# Editing a nanobody against a DUF1048 protein

The starting design is a 125-residue nanobody that sits on its target, a DUF1048 domain-containing protein from Lactobacillaceae, mainly through its CDR3 loop.

Target sequence: MTDIKNSIHNMLADKKRYKQFLKDTQALPVPYAETVNALTKYIWNFAGSGAAMEVLEEVLHIFQESSVENVSVRQIVGEDPVEFAENIMAQYPEQLWLIKYRNRLRQKVAEAEKL

Starting nanobody: QVQLVESGGGVVQPGRSLRLSCAASGSISSINGMGWYRQAPGKQRELVASIFIVGGPTNYADSVKGRFTISRDNSKNTMYLQMNSLKPEDTAVYYCYAYRMDPGDDGPGELYDYWGQGTQVTVSS

In silico complex, binder last:
Amino acid sequence: MTDIKNSIHNMLADKKRYKQFLKDTQALPVPYAETVNALTKYIWNFAGSGAAMEVLEEVLHIFQESSVENVSVRQIVGEDPVEFAENIMAQYPEQLWLIKYRNRLRQKVAEAEKL
Amino acid sequence: QVQLVESGGGVVQPGRSLRLSCAASGSISSINGMGWYRQAPGKQRELVASIFIVGGPTNYADSVKGRFTISRDNSKNTMYLQMNSLKPEDTAVYYCYAYRMDPGDDGPGELYDYWGQGTQVTVSS
């Protein structure tokens, strides 16, 4: 097998994922679609590349399921949409450079405290 | 907006090489990927090669693997297609392409496609 197969980070796959994400977001009822749009903009600030698709797709999935079950936007995100977003982002530290470095800071200070 | 300008096309004999260039200008800091498409007379435009901006992964059409190499020079905001061992079936207009994913300001996100004007490559005796 050649390195070509192993090194393919498919540009077209990421483009297609984003295009589908946008289409599926717009198919949601308006309150859910607007919320996903706001979360997307917030999360975008933490992606160092266009590689935040796993996070955005997780958010979309939650809203798709919740809208079908008539769970309100408020019930989904709770009192603080920032906390909601960051709880999801914490599950993907390798894709979100800022979350990775926040965790590193916490770790380094905790280690330093024990010296 | 992003502007793409191709150069390096021409007429060559089979077996020879050409190097295409695509200079990118404008709001280029947000481009997510770039590539080359080609369109032969009477055929649909097809992807030839692509390069992801972050990390630099590449992809090639089966018909050009091993003969064509895509690369970038970040300092000049220029993408290249080195075309070796050219064949008559490589004759086409070659287009530079870029895309940008945008989360939007006050509404839904957007996907922007940008195309160059095209440069003709002709491979014949």
């Amino acid at each position: 097998m050649t390195d070509i197969k192993n090194s393919i980070h498919n540009m077209l796959a990421d483009k297609k994922r984003y295009k589908q994400f946008l289409k599926d977001t717009q198919a949601l009822p308006v309150p859910y679609a607007e919320t996903v749009n706001a979360l997307t903009k917030y999360i975008w600030n933490f992606a160092g590349s266009g590689a935040a698709m796993e996070v955005l797709e997780e958010v979309l999935h939650i809203f798709q399921e919740s809208s079908v079950e008539n769970v309100s936007v408020r019930q989904i995100v709770g009192e603080d949409p920032v906390e909601f977003a960051e709880n999801i982002m914490a599950q993907y530290p390798e894709q979100l450079w800022l979350i990775k470095y926040r965790n590193r800071l916490r770790q380094k200070v905790a280690e330093a405290e024990k010296l | 907006q992003v502007q793409l300008v191709e150069s390096g096309g021409g007429v060559v004999q089979p077996g020879r090489s050409l190097r295409l260039s695509c200079a990118a200008s404008g709001s280029i800091s947000s481009i997510n990927g770039m590539g080359w498409y080609r369109q032969a007379p009477g055929k649909q435009r097809e992807l030839v090669a692509s390069i992801f901006i972050v990390g630099g992964p590449t992809n090639y059409a089966d018909s050009v693997k091993g003969r064509f190499t895509i690369s970038r020079d970040n300092s000049k905001n220029t993408m290249y297609l080195q075309m070796n061992s050219l064949k008559p079936e490589d004759t086409a207009v070659y287009y530079c392409y870029a895309y940008r994913m945008d989360p939007g300001d006050d509404g839904p996100g957007e996907l922007y496609d940008y195309w160059g004007q095209g440069t003709q490559v002709t491979v014949s005796s």

Numbering runs sequentially along each chain, without an antibody scheme. CDR3 lies against the target's helical residues K15, Y18, K19, K41 and W44 and reaches its loop residue M11. CDR2 meets target H9, M11 and S49, while framework L47 rests on target L12.

All structures here are computer models, and every effect on binding is predicted from them rather than measured. Each mutant is built on the running best and compared with it.

## P103F

P103F, in CDR3, is predicted to diminish binding. The proline lies against target W44, whereas the phenylalanine mutant has no dependable modelled position. Proline's compact ring may both suit the tryptophan surface and hold the loop in shape.

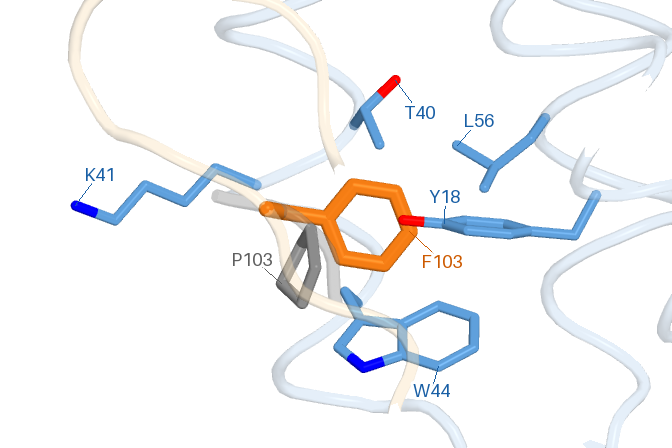
P103F near target Y18, K41 and W44, with the old side chain gray, the new one orange and target residues blue. Each close-up shows one of several predicted models, with close polar atoms joined by dashes; some don't hold up in repeat predictions, and the text doesn't count them.

## N32S

With N32S, in CDR1, predicted affinity rises sharply. Asparagine only grazes target G50, while serine hydrogen-bonds to neighbouring S49, perhaps because a shorter polar side chain fits this loop better. Elsewhere, binder Y37 and L47 gain contact with target M11, and binder F52 with target H9, although binder V54 leaves S49. This mutant becomes the running best.

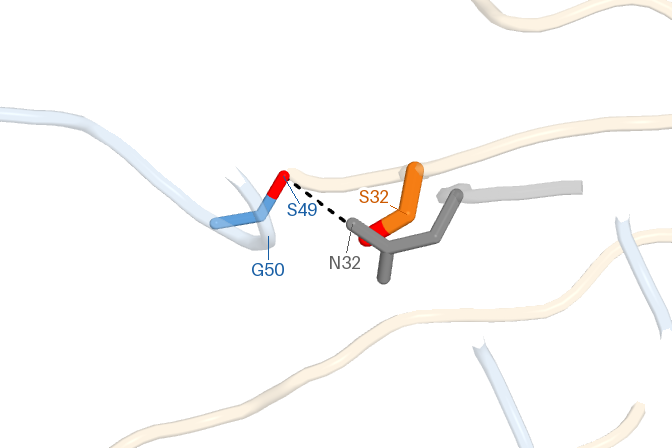
N32S beside target S49 and G50.

## S32T and L111S

Pairing S32T in CDR1 with L111S in CDR3 makes predicted binding much weaker. Threonine adds a methyl group beside the hydrogen bond to target S49, and serine removes a hydrophobic side chain from target K15, Y18 and K19. No reliable arrangement emerges, and either edit could be responsible.

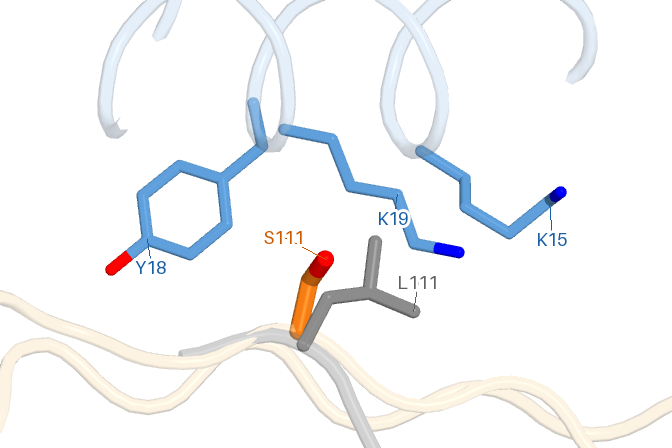
L111S beside target K15, Y18 and K19.

## P103F with S32 in place

On the serine-bearing design, P103F is predicted to diminish binding greatly. Again the model cannot place the mutant with confidence, so S32 does not appear to compensate for replacing the proline against target W44.

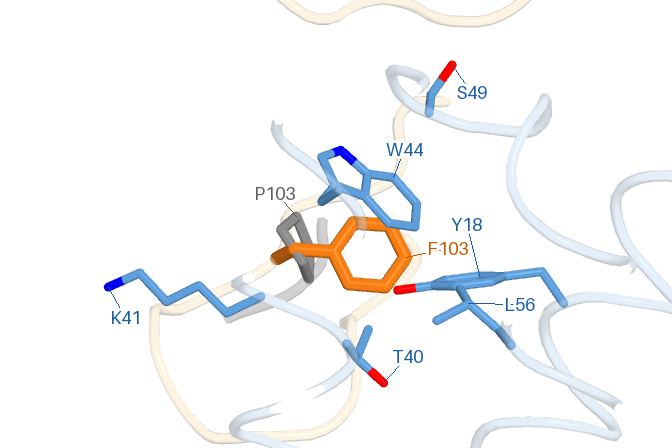
P103F near target Y18, K41 and W44.

## L111V

L111V leaves predicted affinity about the same. Valine covers target K15, Y18 and K19 as leucine does, suggesting that a smaller hydrophobic group suffices against the aromatic ring and lysine stems. Binder S32 loses its hydrogen bond, and contacts from binder Y37 to target M11 and binder M101 to target D14 disappear, at no evident net cost. The running best keeps leucine.

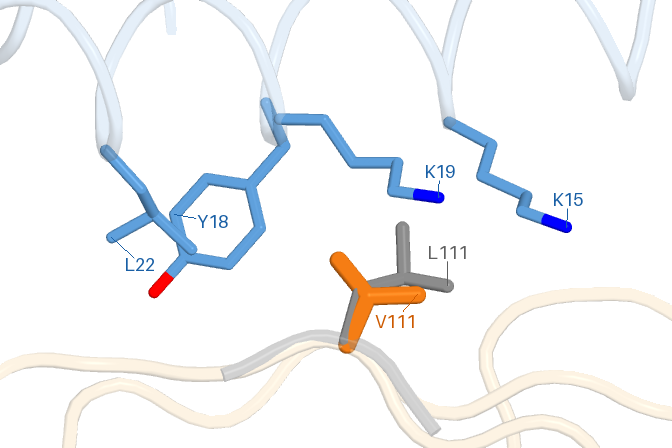
L111V among target K15, Y18, K19 and L22.

## Y99R and L111A

Predicted affinity falls steeply with the CDR3 edits Y99R and L111A, and the binding mode becomes uncertain. The tyrosine lies on target M11 and K15, so arginine would bring positive charge near a lysine. Alanine would cover less of target K15, Y18 and K19. Their separate effects are unknown.

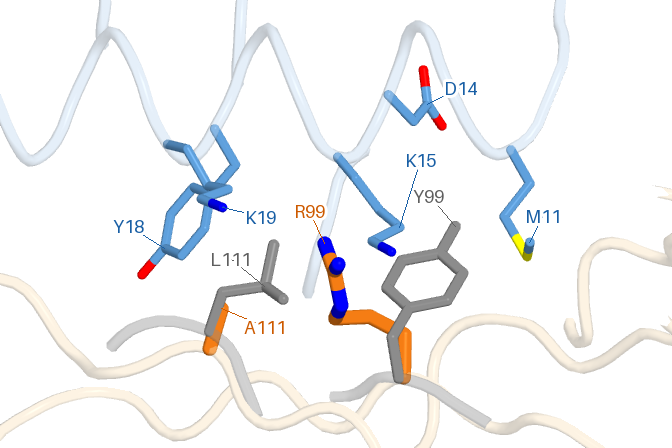
Y99R and L111A near target M11, D14, K15, Y18 and K19.

## D102M

D102M, also in CDR3, gives far weaker predicted binding. The aspartate hydrogen-bonds to target Y18 through its backbone, which methionine could also do, yet the mutant finds no convincing placement. The contacts do not explain this; aspartate may help shape the loop.

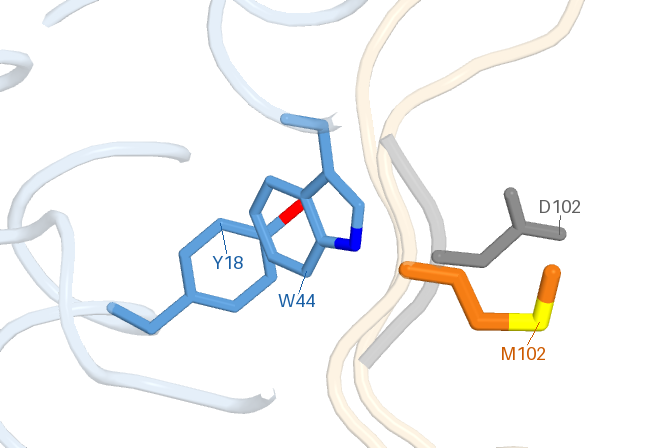
D102M near target Y18 and W44.

## S32G and G109R

Together, S32G in CDR1 and G109R in CDR3 are predicted to diminish binding severely. The first removes the hydroxyl available to target S49. The second puts a long, charged side chain where glycine just brushes target Y18 and L22. Either change might matter, and the modelled complex is too uncertain to show which.

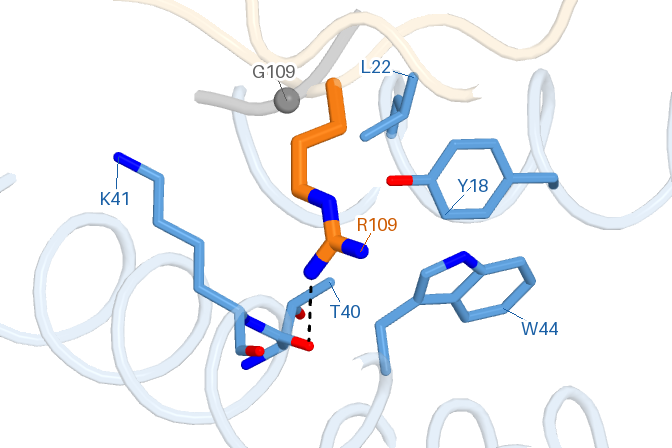
G109R near target Y18, L22, K41 and W44.

## F52R and G107Y

Predicted binding is much weaker with F52R in CDR2 and G107Y in CDR3. Phenylalanine rests on target H9, N10 and D14, while glycine makes only glancing contact with target N37. Added charge at one site or bulk at the other could interfere, but there is no trustworthy structure to consult.

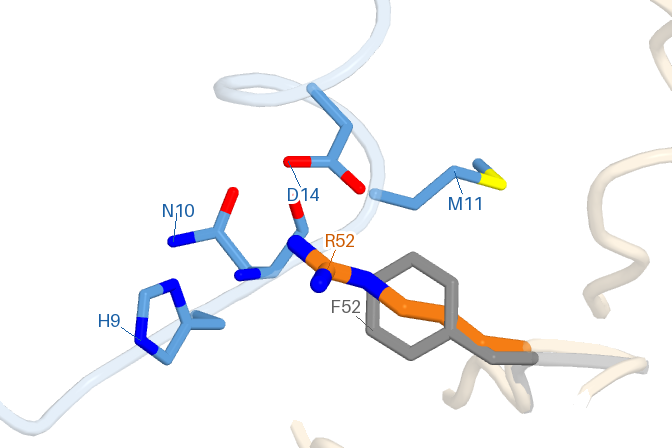
F52R beside target H9, N10, M11 and D14.

## Y97N and P108D

With Y97N and P108D in CDR3, predicted affinity falls a long way. The tyrosine touches target M11 and K15 and hydrogen-bonds to the latter, a reach asparagine probably lacks. Aspartate replaces a rigid proline lying against target Q26. The new contacts are unresolved, and neither edit can be singled out.

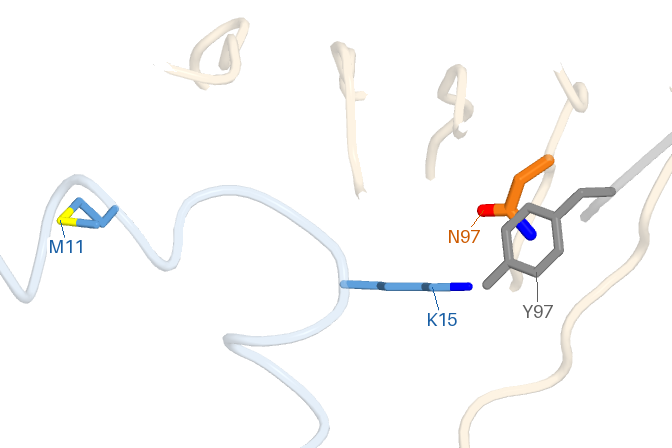
Y97N beside target M11 and K15.

## Y99K and D113E

The CDR3 pair Y99K and D113E is predicted to diminish binding greatly, leaving no settled orientation. Both original residues meet target K15, tyrosine by packing and aspartate through a salt bridge. Lysine might repel K15, or the longer glutamate might misalign the bridge.

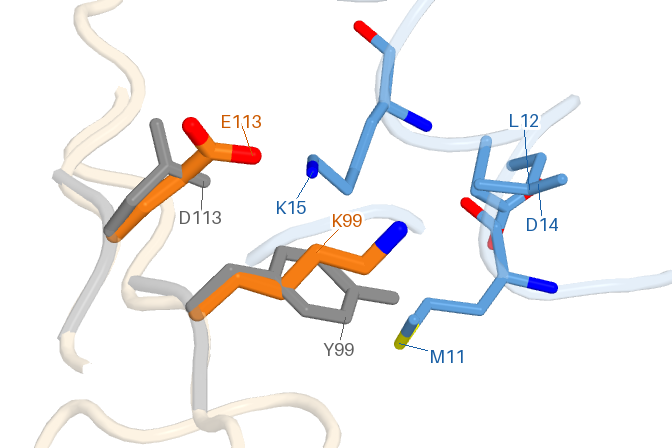
Y99K and D113E near target M11, L12, D14 and K15.

## M101F and P103F

Predicted binding is far weaker when CDR3 carries M101F and P103F. Flexible methionine fits among target D14, Y18, W44 and S49, with the proline also on W44. Two phenyl rings may crowd this area, though the model offers no firm placement. P103F alone already causes a large predicted loss, so the effect of M101F remains unknown.

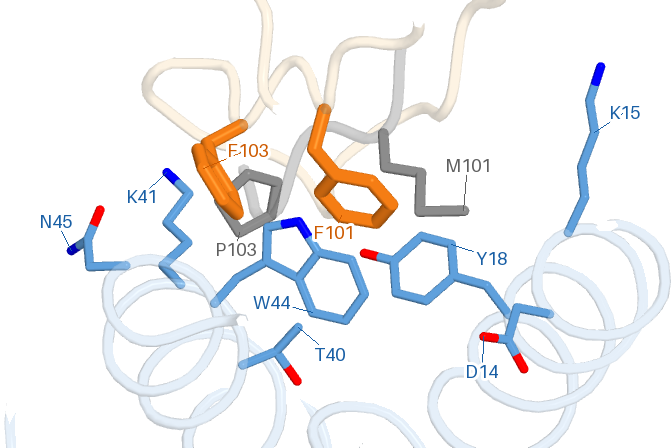
M101F and P103F near target D14, Y18, K41 and W44.

## G109A

G109A makes predicted affinity fall sharply. This CDR3 glycine hardly meets target Y18 and L22, yet one added methyl group leaves the docking unresolved. Contacts explain little here; the loop may need a backbone shape or tight clearance that only glycine allows.

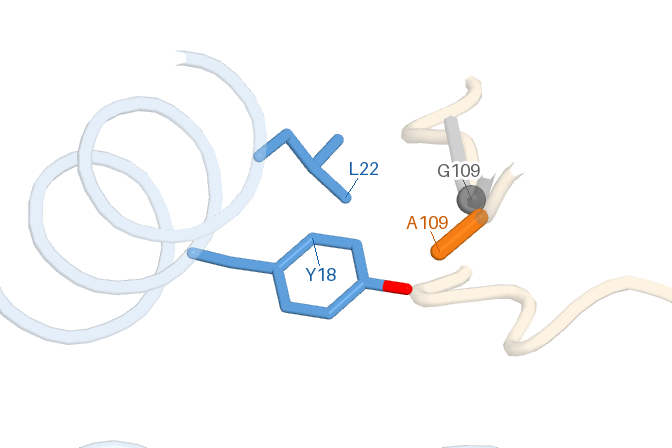
G109A beside target Y18 and L22.

## P57H

For P57H, in CDR2, predicted binding is weaker. Histidine keeps proline's contact with target H9, but binder S32 loses its hydrogen bond to target S49. Releasing proline's backbone constraint may shift the neighbouring loops.

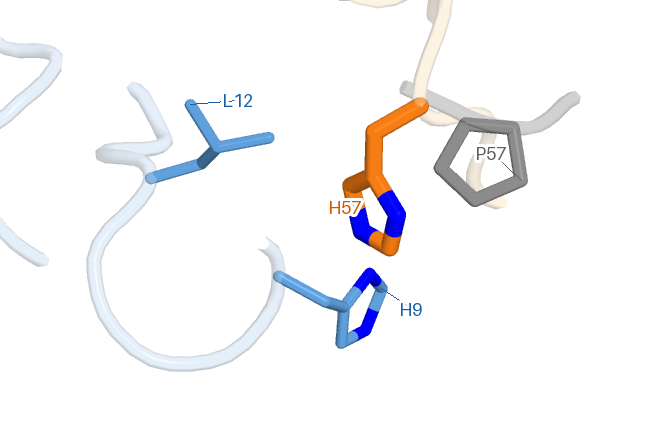
P57H near target H9 and L12.

## S50T

S50T, another CDR2 edit, is predicted to diminish binding. Threonine still touches target M11, but binder Y37 and L47 no longer do, and the S32 hydrogen bond goes too. The extra methyl group may prevent M11 from settling against the framework.

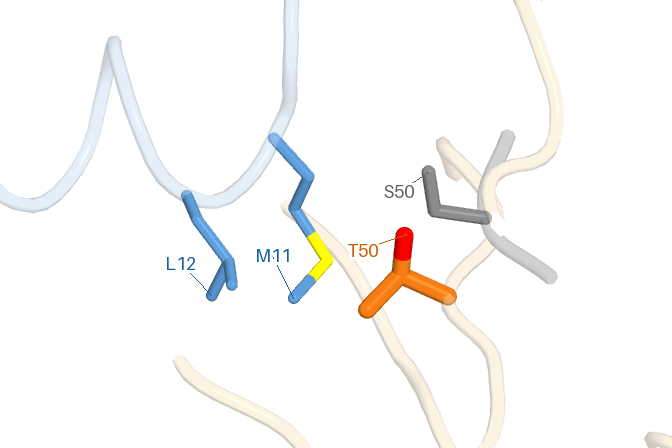
S50T beside target M11 and L12.

## P103T

Predicted affinity falls markedly with P103T, and the mutant cannot be positioned reliably. Small, polar threonine replaces the CDR3 proline on target W44. Since phenylalanine also fares poorly, proline's ring and backbone restraint probably matter more than size alone.

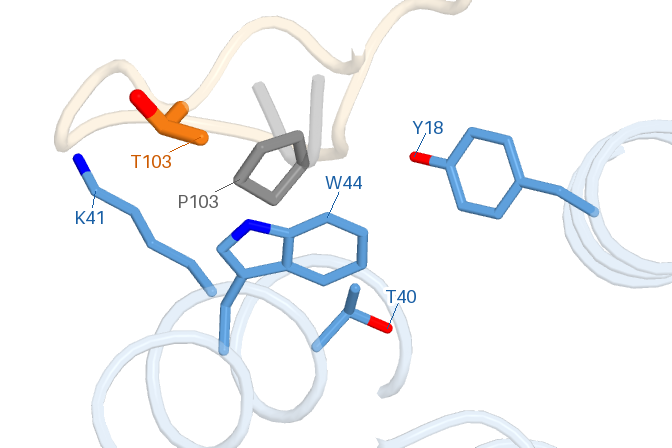
P103T near target Y18, K41 and W44.

## F52P and L111V

Combining F52P in CDR2 with L111V in CDR3 is predicted to boost binding. Proline gives up phenylalanine's contacts with target H9, N10 and D14 and makes no lasting ones, while valine retains target K15, Y18 and K19. Binder N59 gains target M11, and binder Y99 gains target L12 and D14. Meanwhile, binder Y37 and S50 leave M11, and the S32 hydrogen bond is lost.

L111V alone is about neutral, which points to F52P, by itself or in concert with valine. Removing the phenyl ring may let the interface resettle. Both edits are carried forward.

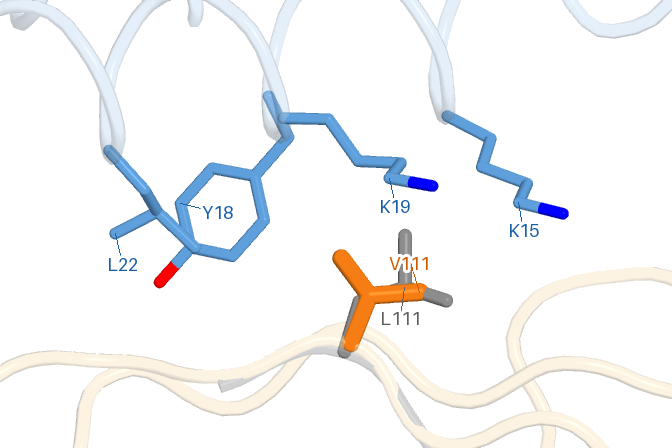
L111V among target K15, Y18, K19 and L22.

## The resulting design

The best design overall carries N32S, F52P and L111V. Its predicted binding is much stronger than the starting design's, with moderate confidence in the modelled interface.

Final nanobody: QVQLVESGGGVVQPGRSLRLSCAASGSISSISGMGWYRQAPGKQRELVASIPIVGGPTNYADSVKGRFTISRDNSKNTMYLQMNSLKPEDTAVYYCYAYRMDPGDDGPGEVYDYWGQGTQVTVSS

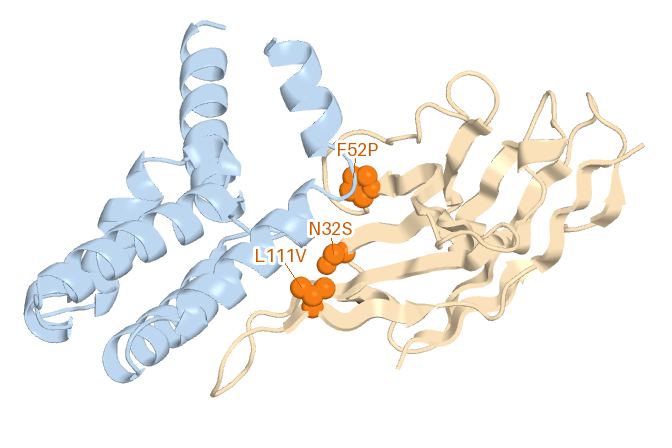
The final complex, with the target pale blue, the binder pale orange and side chains that differ from the start as orange spheres.

## What this target wants

The predictions favor a CDR3 that combines hydrophobic cover with charge pairing. Around target K15, binder Y97 supplies a hydrogen bond, Y99 an aromatic surface and D113 a salt bridge. Binder M101 and P103 cover target W44, while leucine or valine at 111 lies on target K15, Y18 and K19. Binder D102 hydrogen-bonds to Y18 through its backbone, and D105 pairs with target K41.

Beside the target's M11 and L12 loop, binder L47, S50 and N59 provide contact, with serine preferred to threonine at 50. The models also favor serine over asparagine at 32, though its hydrogen bond is absent from the final design, and proline at 52 when paired with V111.

The predictions argue against replacing binder P57, D102, P103 or G109, which may shape their loops. Positive charge at 99 and very small side chains at 111 also look unfavorable, although that evidence comes only from paired edits.